Q: What surface of the target does this binder cover?

A: A patch made mostly of loops on a bacterial dTDP-4-dehydrorhamnose 3,5-epimerase, including the enzyme's C-terminus. All structures and binding outcomes here are computer predictions, not measurements.

Q: The target sequence is: MRFHATPLPDLIRVESDAPADARGSFRRIWCAESFAAAGVGFVPVQASLSSNLARHTLRGLHWQDAPYGEQKLVRCVAGAVWDVAVDMRRHSATYLQWHAAELSAENGVALFLPQGFAHGFLTLTDGAVVDYMIDAPYEPHAARGARWNDPAFGIDWPAAPAVLSQRDRDWPDHG

The starting minibinder, 67 residues long, is: QPPSDDPGFTVEARKEKLARLISRLKNAGPADRAWLEDQVRRQLEHAEKHLTPEEAREVLEFAARLL

Predicted starting complex, target first:
Amino acid sequence: MRFHATPLPDLIRVESDAPADARGSFRRIWCAESFAAAGVGFVPVQASLSSNLARHTLRGLHWQDAPYGEQKLVRCVAGAVWDVAVDMRRHSATYLQWHAAELSAENGVALFLPQGFAHGFLTLTDGAVVDYMIDAPYEPHAARGARWNDPAFGIDWPAAPAVLSQRDRDWPDHG
Amino acid sequence: QPPSDDPGFTVEARKEKLARLISRLKNAGPADRAWLEDQVRRQLEHAEKHLTPEEAREVLEFAARLL
């Protein structure tokens, strides 16, 4: 596995090879030894799949507040998504700044989000499936959201969302 | 949030965000026009809320020149 810094401190782009032959390919999507060797403290306790029917489905922005903060390894395992992280750490030099990457089954790129980052995505294909590995359990009272189009972030989404939940439409602006 | 030296909220950072949005708006097809117009409007409103009057005027004049 290869670990690359992003413009946002502690947000990491993770790449894995997919050696292929006549049967298809094999991609390692998690490796405790590789994360430890890179100095990334991450012990996933849950893994989940998000299945998205239509292209331009939006989910986010979501995170869990301290002291119930979560770290995530986010990957697309079918189709493609435009994945975005926002630095919600109030004392960060990059507070409210965002970074996005295309994640796809083809490219095998993942994003590692440290605690204090909001997460969301816009699907670029029909039938996109997003894989999450998360190092904290869901805590409803600590669950937070922010509006996808909040002017405080100014996220350059590649297209208008066609489908999103009422909850994700209705998050208040950050301020 | 007071008028800010925070890196994401300087006059220059706001101008950069607006330049990208307005460039996209000028090239927008019918499916994207309405929401890009909304994004420009919300950025200008946010600038007026958080900048000094002089700074906000600079941002608004910059945007008007591009539109």

The binder's loop residue F9 rests against target L96 and A152. If you try F9Q, what outcome for binding do you anticipate?

A: A predicted improvement, so this becomes the working design. Q9 still touches target L96 and now hydrogen bonds to the backbone of A152. An amide probably suits that exposed backbone better than a phenyl ring does.

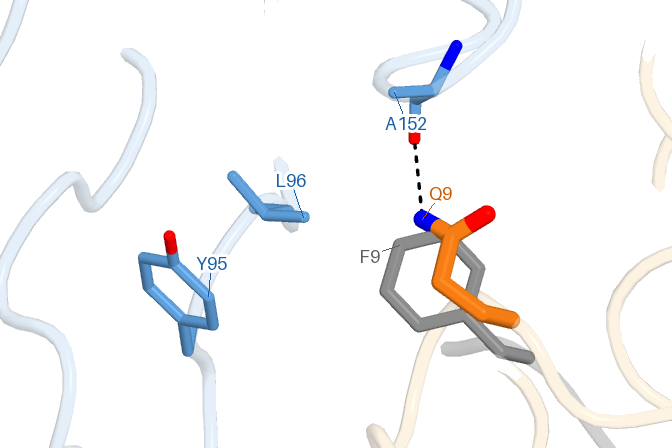
F9Q beside target Y95, L96 and A152, with the old side chain gray, the new one orange and target residues blue. Dashes in these pictures mark polar contacts in a single prediction; the text goes by what most predictions agree on, which may be fewer bonds.

Q: In the binder's second helix, W35 lies against target W148, W157, A159 and A160. Binder R42 touches target P151, forms a salt bridge with D173 and sits near the like-charged R147. How does W35I/R42H affect the thermodynamic favourability of binding?

A: It drops sharply in the prediction. The variant has no reliable placement, so its contacts are unknown and neither replacement can be singled out.

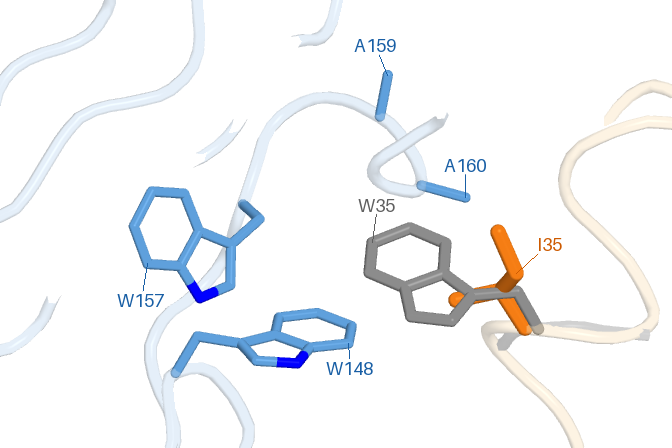
W35I, laid onto the earlier design's pose, with target W148, W157, A159 and A160.

Q: D32, in the same helix, only grazes target A160. Will D32I let the binder engage the target more strongly?

A: No, it is predicted to engage far less strongly, and no dependable binding pose emerges. The aspartate's faint contact doesn't explain so large a loss.

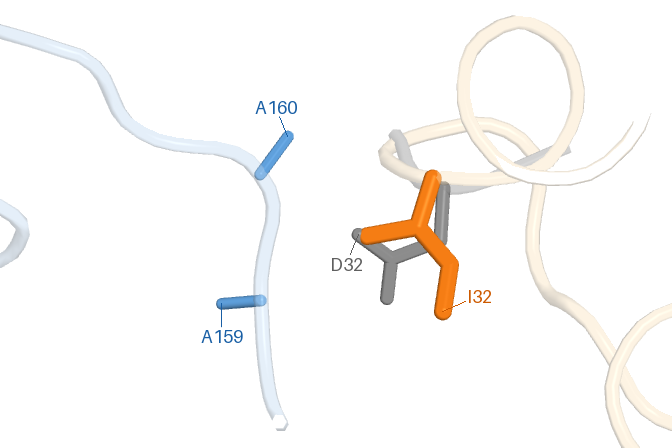
D32I with target A159 and A160.

Q: Farther along that helix, H46 sits against target P151 and A152 and hydrogen bonds to the backbone of G175. Does binding rise after H46L?

A: No, predicted binding falls steeply, leaving the binder's position uncertain. Leucine has neither histidine's flat ring nor its polar nitrogens, and either could matter.

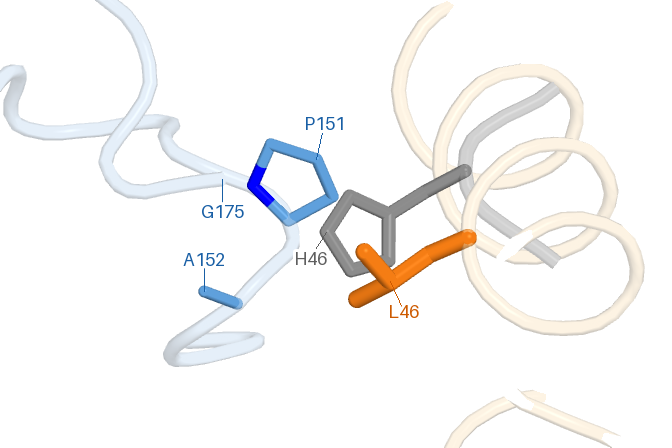
H46L with target P151, A152 and G175.

Q: Q9M/H46I changes that histidine along with binder Q9, which touches target L96 and bonds to the A152 backbone. What do you anticipate?

A: A large predicted decline, with no trustworthy pose. Both replacements remove hydrogen-bonding groups. The H46L result makes position 46 a suspect, but this design cannot separate the two.

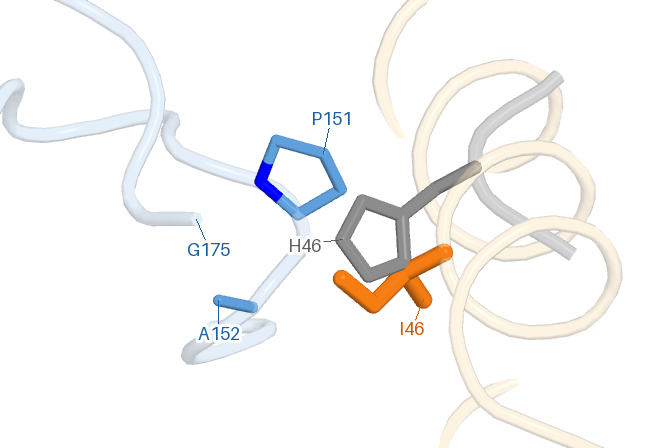
H46I with target P151, A152 and G175.

Q: Binder loop residue D6 brushes target Y95, while K17, in the binder's first helix, hydrogen bonds to the backbone of target A152. What does D6L/K17R do to the favourability of binding?

A: It goes up in the prediction, and both replacements join the working design. L6 settles against target Y95, and R17 lies against target G154 in place of the old hydrogen bond. Leucine plausibly suits an aromatic neighbour better than aspartate does, though either replacement could supply the gain.

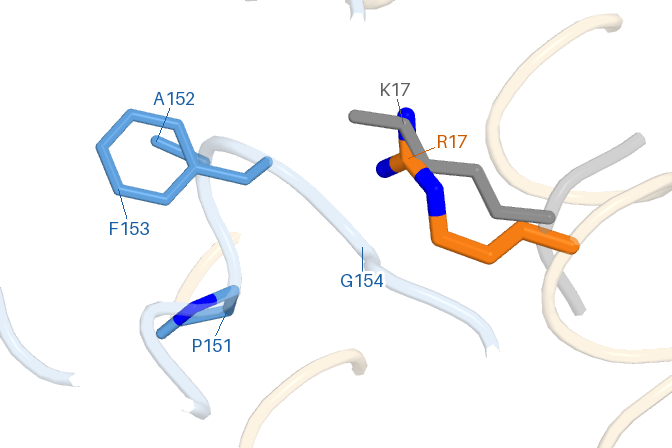
K17R with target P151, A152, F153 and G154.

Q: R24, also in the first helix, hydrogen bonds to the backbone of target W157. Will R24M make the binder hold more strongly?

A: No, less strongly, as modelled. M24 makes only glancing contact with target W157 and its side chain cannot donate a hydrogen bond, which likely accounts for the loss.

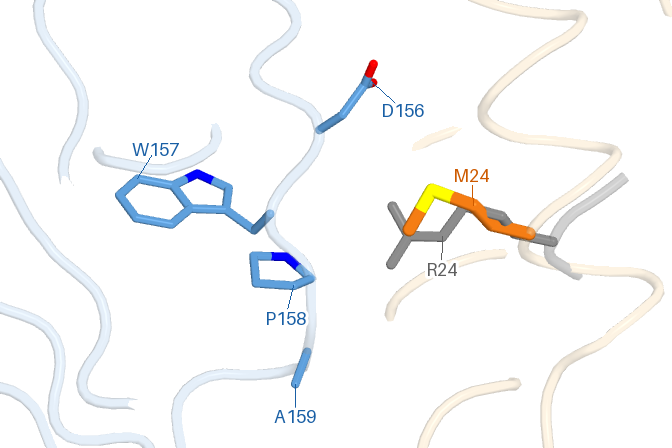
R24M with target D156, W157, P158 and A159.

Q: Binder R42 still touches target P151 and pairs with D173, close to R147. Does binding rise after R42Y?

A: No, predicted binding stays flat, and the working design keeps arginine. Y42 retains the contact with target P151. Losing the salt bridge may be offset by relief from the nearby positive charge.

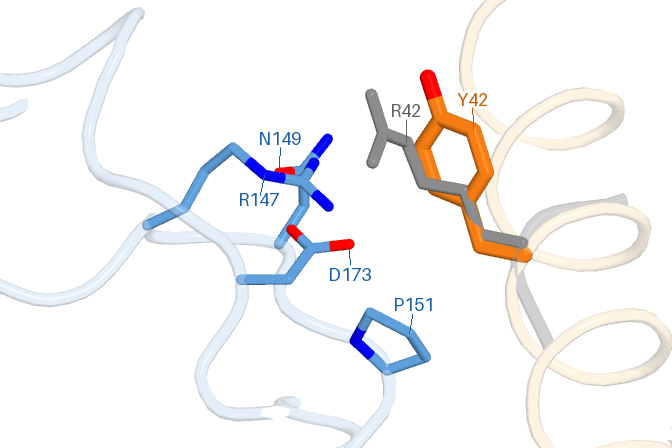
R42Y with target R147, N149, P151 and D173.

Q: What would you expect from R24Y, given that arginine's bond to the target's W157 backbone?

A: A large decline in predicted binding. Y24 leans against target D156, and the backbone bond is gone. A rigid ring probably cannot place a hydrogen-bond donor where the flexible arginine does.

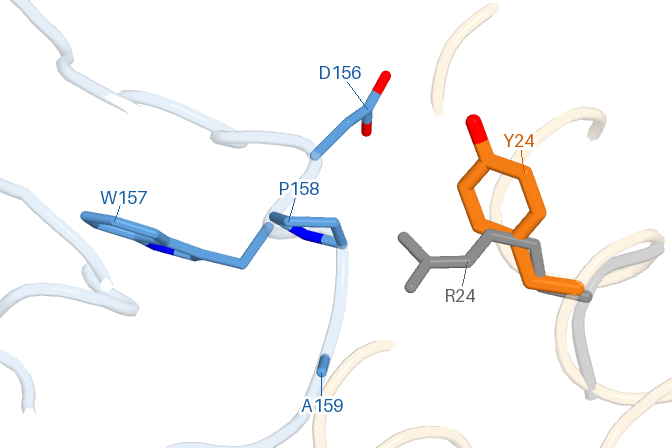
R24Y with target D156, W157, P158 and A159.

Q: H50, in the binder's second helix, hydrogen bonds to the backbone of target G175. How does H50A affect the favourability of binding?

A: It is essentially unaffected in the prediction, and H50 stays. A50 has no lasting contact with the target, while binder R42 gains a hydrogen bond to the backbone of target N149. That may compensate, or the histidine's bond may contribute little.

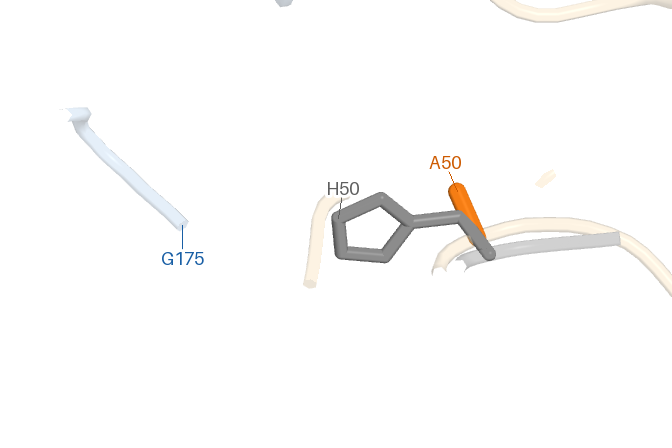
H50A with target G175.

Q: P3, in the binder's opening loop, makes no consistent contact with the target. Will P3W let the binder engage more strongly?

A: Yes, more strongly by the prediction, so W3 enters the working design. It nestles against target L96, A152 and G175. Binder R42 loses its salt bridge to target D173, and binder H46 its bond to target G175, but the surface buried by the broad indole seems to outweigh both.

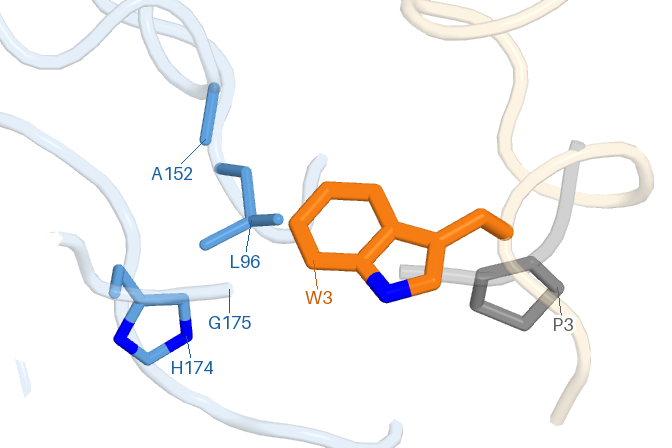
P3W with target L96, A152, H174 and G175.

Q: Binder H46 now simply rests on target P151 and A152. Does binding rise with H46M?

A: No, computed binding falls a long way. M46 touches the same target residues, so the contacts alone don't explain it. Together with H46L, this suggests that histidine's shape or polarity matters beyond its earlier hydrogen bond.

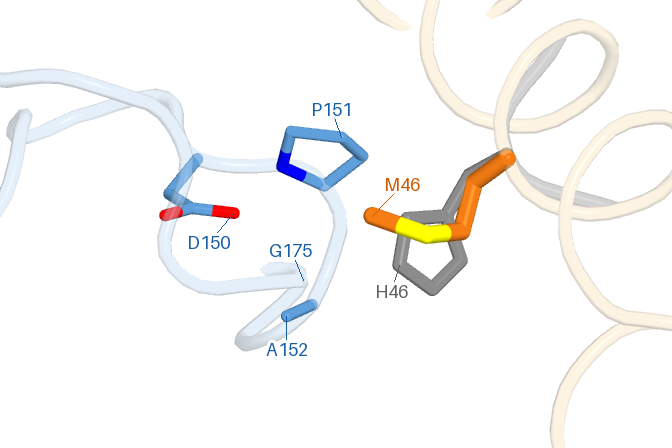
H46M with target D150, P151, A152 and G175.

Q: Binder D32 skims target A160, and binder W35 covers target W148, W157, A159 and A160. What do you anticipate from D32M/W35L?

A: Essentially no predicted change, so neither is kept. L35 touches target W148 and A160, while M32 reaches target P158 and A159. Binder R24 gains a salt bridge with target D156, but binder W3 and H46 lose touch with target G175 and A152, respectively. Methionine may make up for hydrophobic contact that the smaller leucine gives away.

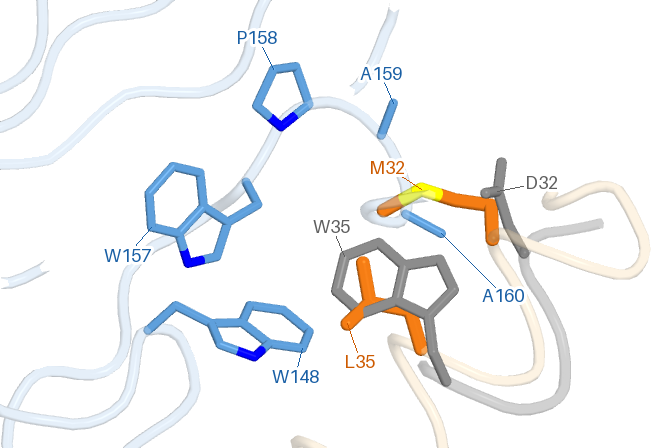
D32M/W35L with target W148, W157, P158, A159 and A160.

Q: How is favourability affected by R24M/D32A, where the arginine bonds to the target's W157 backbone and the aspartate just reaches its A160?

A: It goes far down in the prediction. M24 scarcely meets target W157, and A32 has no stable contact. The lost hydrogen bond probably contributes. The drop exceeds that of R24M alone, but the working design has since gained W3, so D32A is not necessarily the cause.

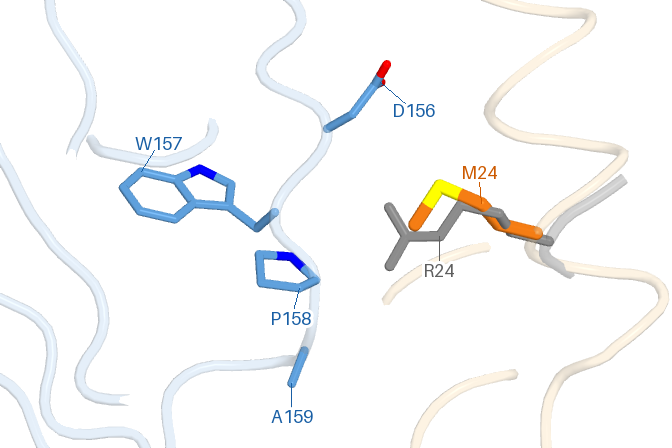
R24M with target D156, W157, P158 and A159.

Q: R20, in the binder's first helix, forms a salt bridge with target D156. Will R20K strengthen engagement?

A: No, the binder is expected to engage about as strongly, and R20 stays. K20 makes no persistent target contact. However, binder R24 pairs with target D156 and binder R17 bonds to the backbone of target P151, so the neighbouring arginines may cover the loss.

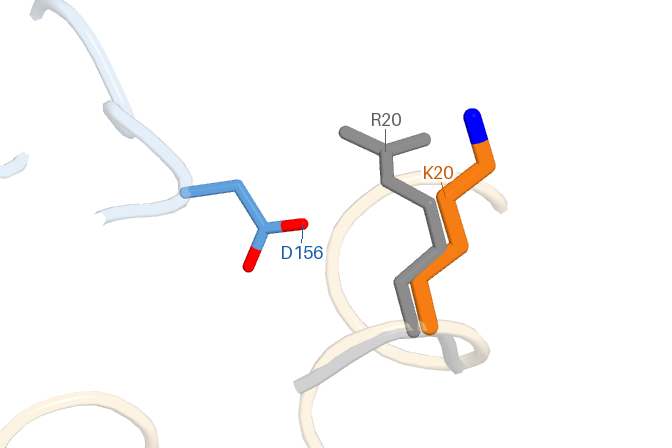
R20K with target D156.

Q: Which design comes out best overall?

A: The one carrying P3W/D6L/F9Q/K17R, predicted to bind far better than the start, with a confidently modelled interface. Its sequence is: QPWSDLPGQTVEARKERLARLISRLKNAGPADRAWLEDQVRRQLEHAEKHLTPEEAREVLEFAARLL

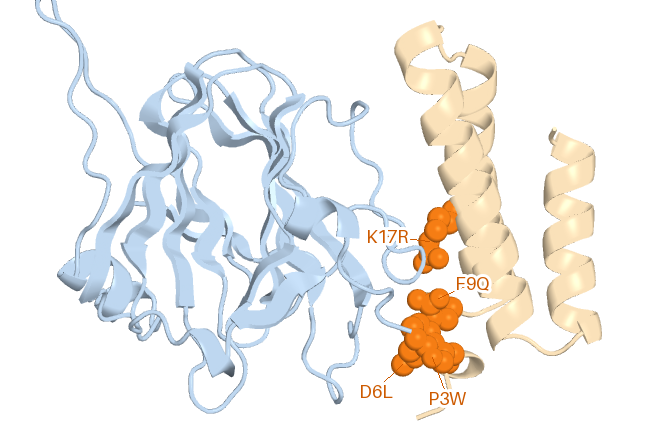
The whole final complex, with the target pale blue, the binder pale orange and side chains that differ from the start as orange spheres.

Q: What does this target want from a binder?

A: In the binder's opening loop, the predictions favour a large aromatic at position 3, against target L96, A152 and G175, and an amide at 9 for the target's A152 backbone. They also favour L6 and R17, judged only as a pair, against target Y95 and G154.

On the helices, they favour arginine at 24 to reach the target's W157 backbone, and histidine at 46 against target P151 and A152. Binder W35 supplies hydrophobic cover around target W148 and A160, although M32 with L35 does about as well. Binder Q43 bonds to the target's P151 backbone, but its importance is untested.

Binder positions 20, 42 and 50 each tolerate the single replacement tried. The predictions argue against methionine or tyrosine at 24, nonpolar chains in place of H46, isoleucine at 32, and the W35I/R42H pair.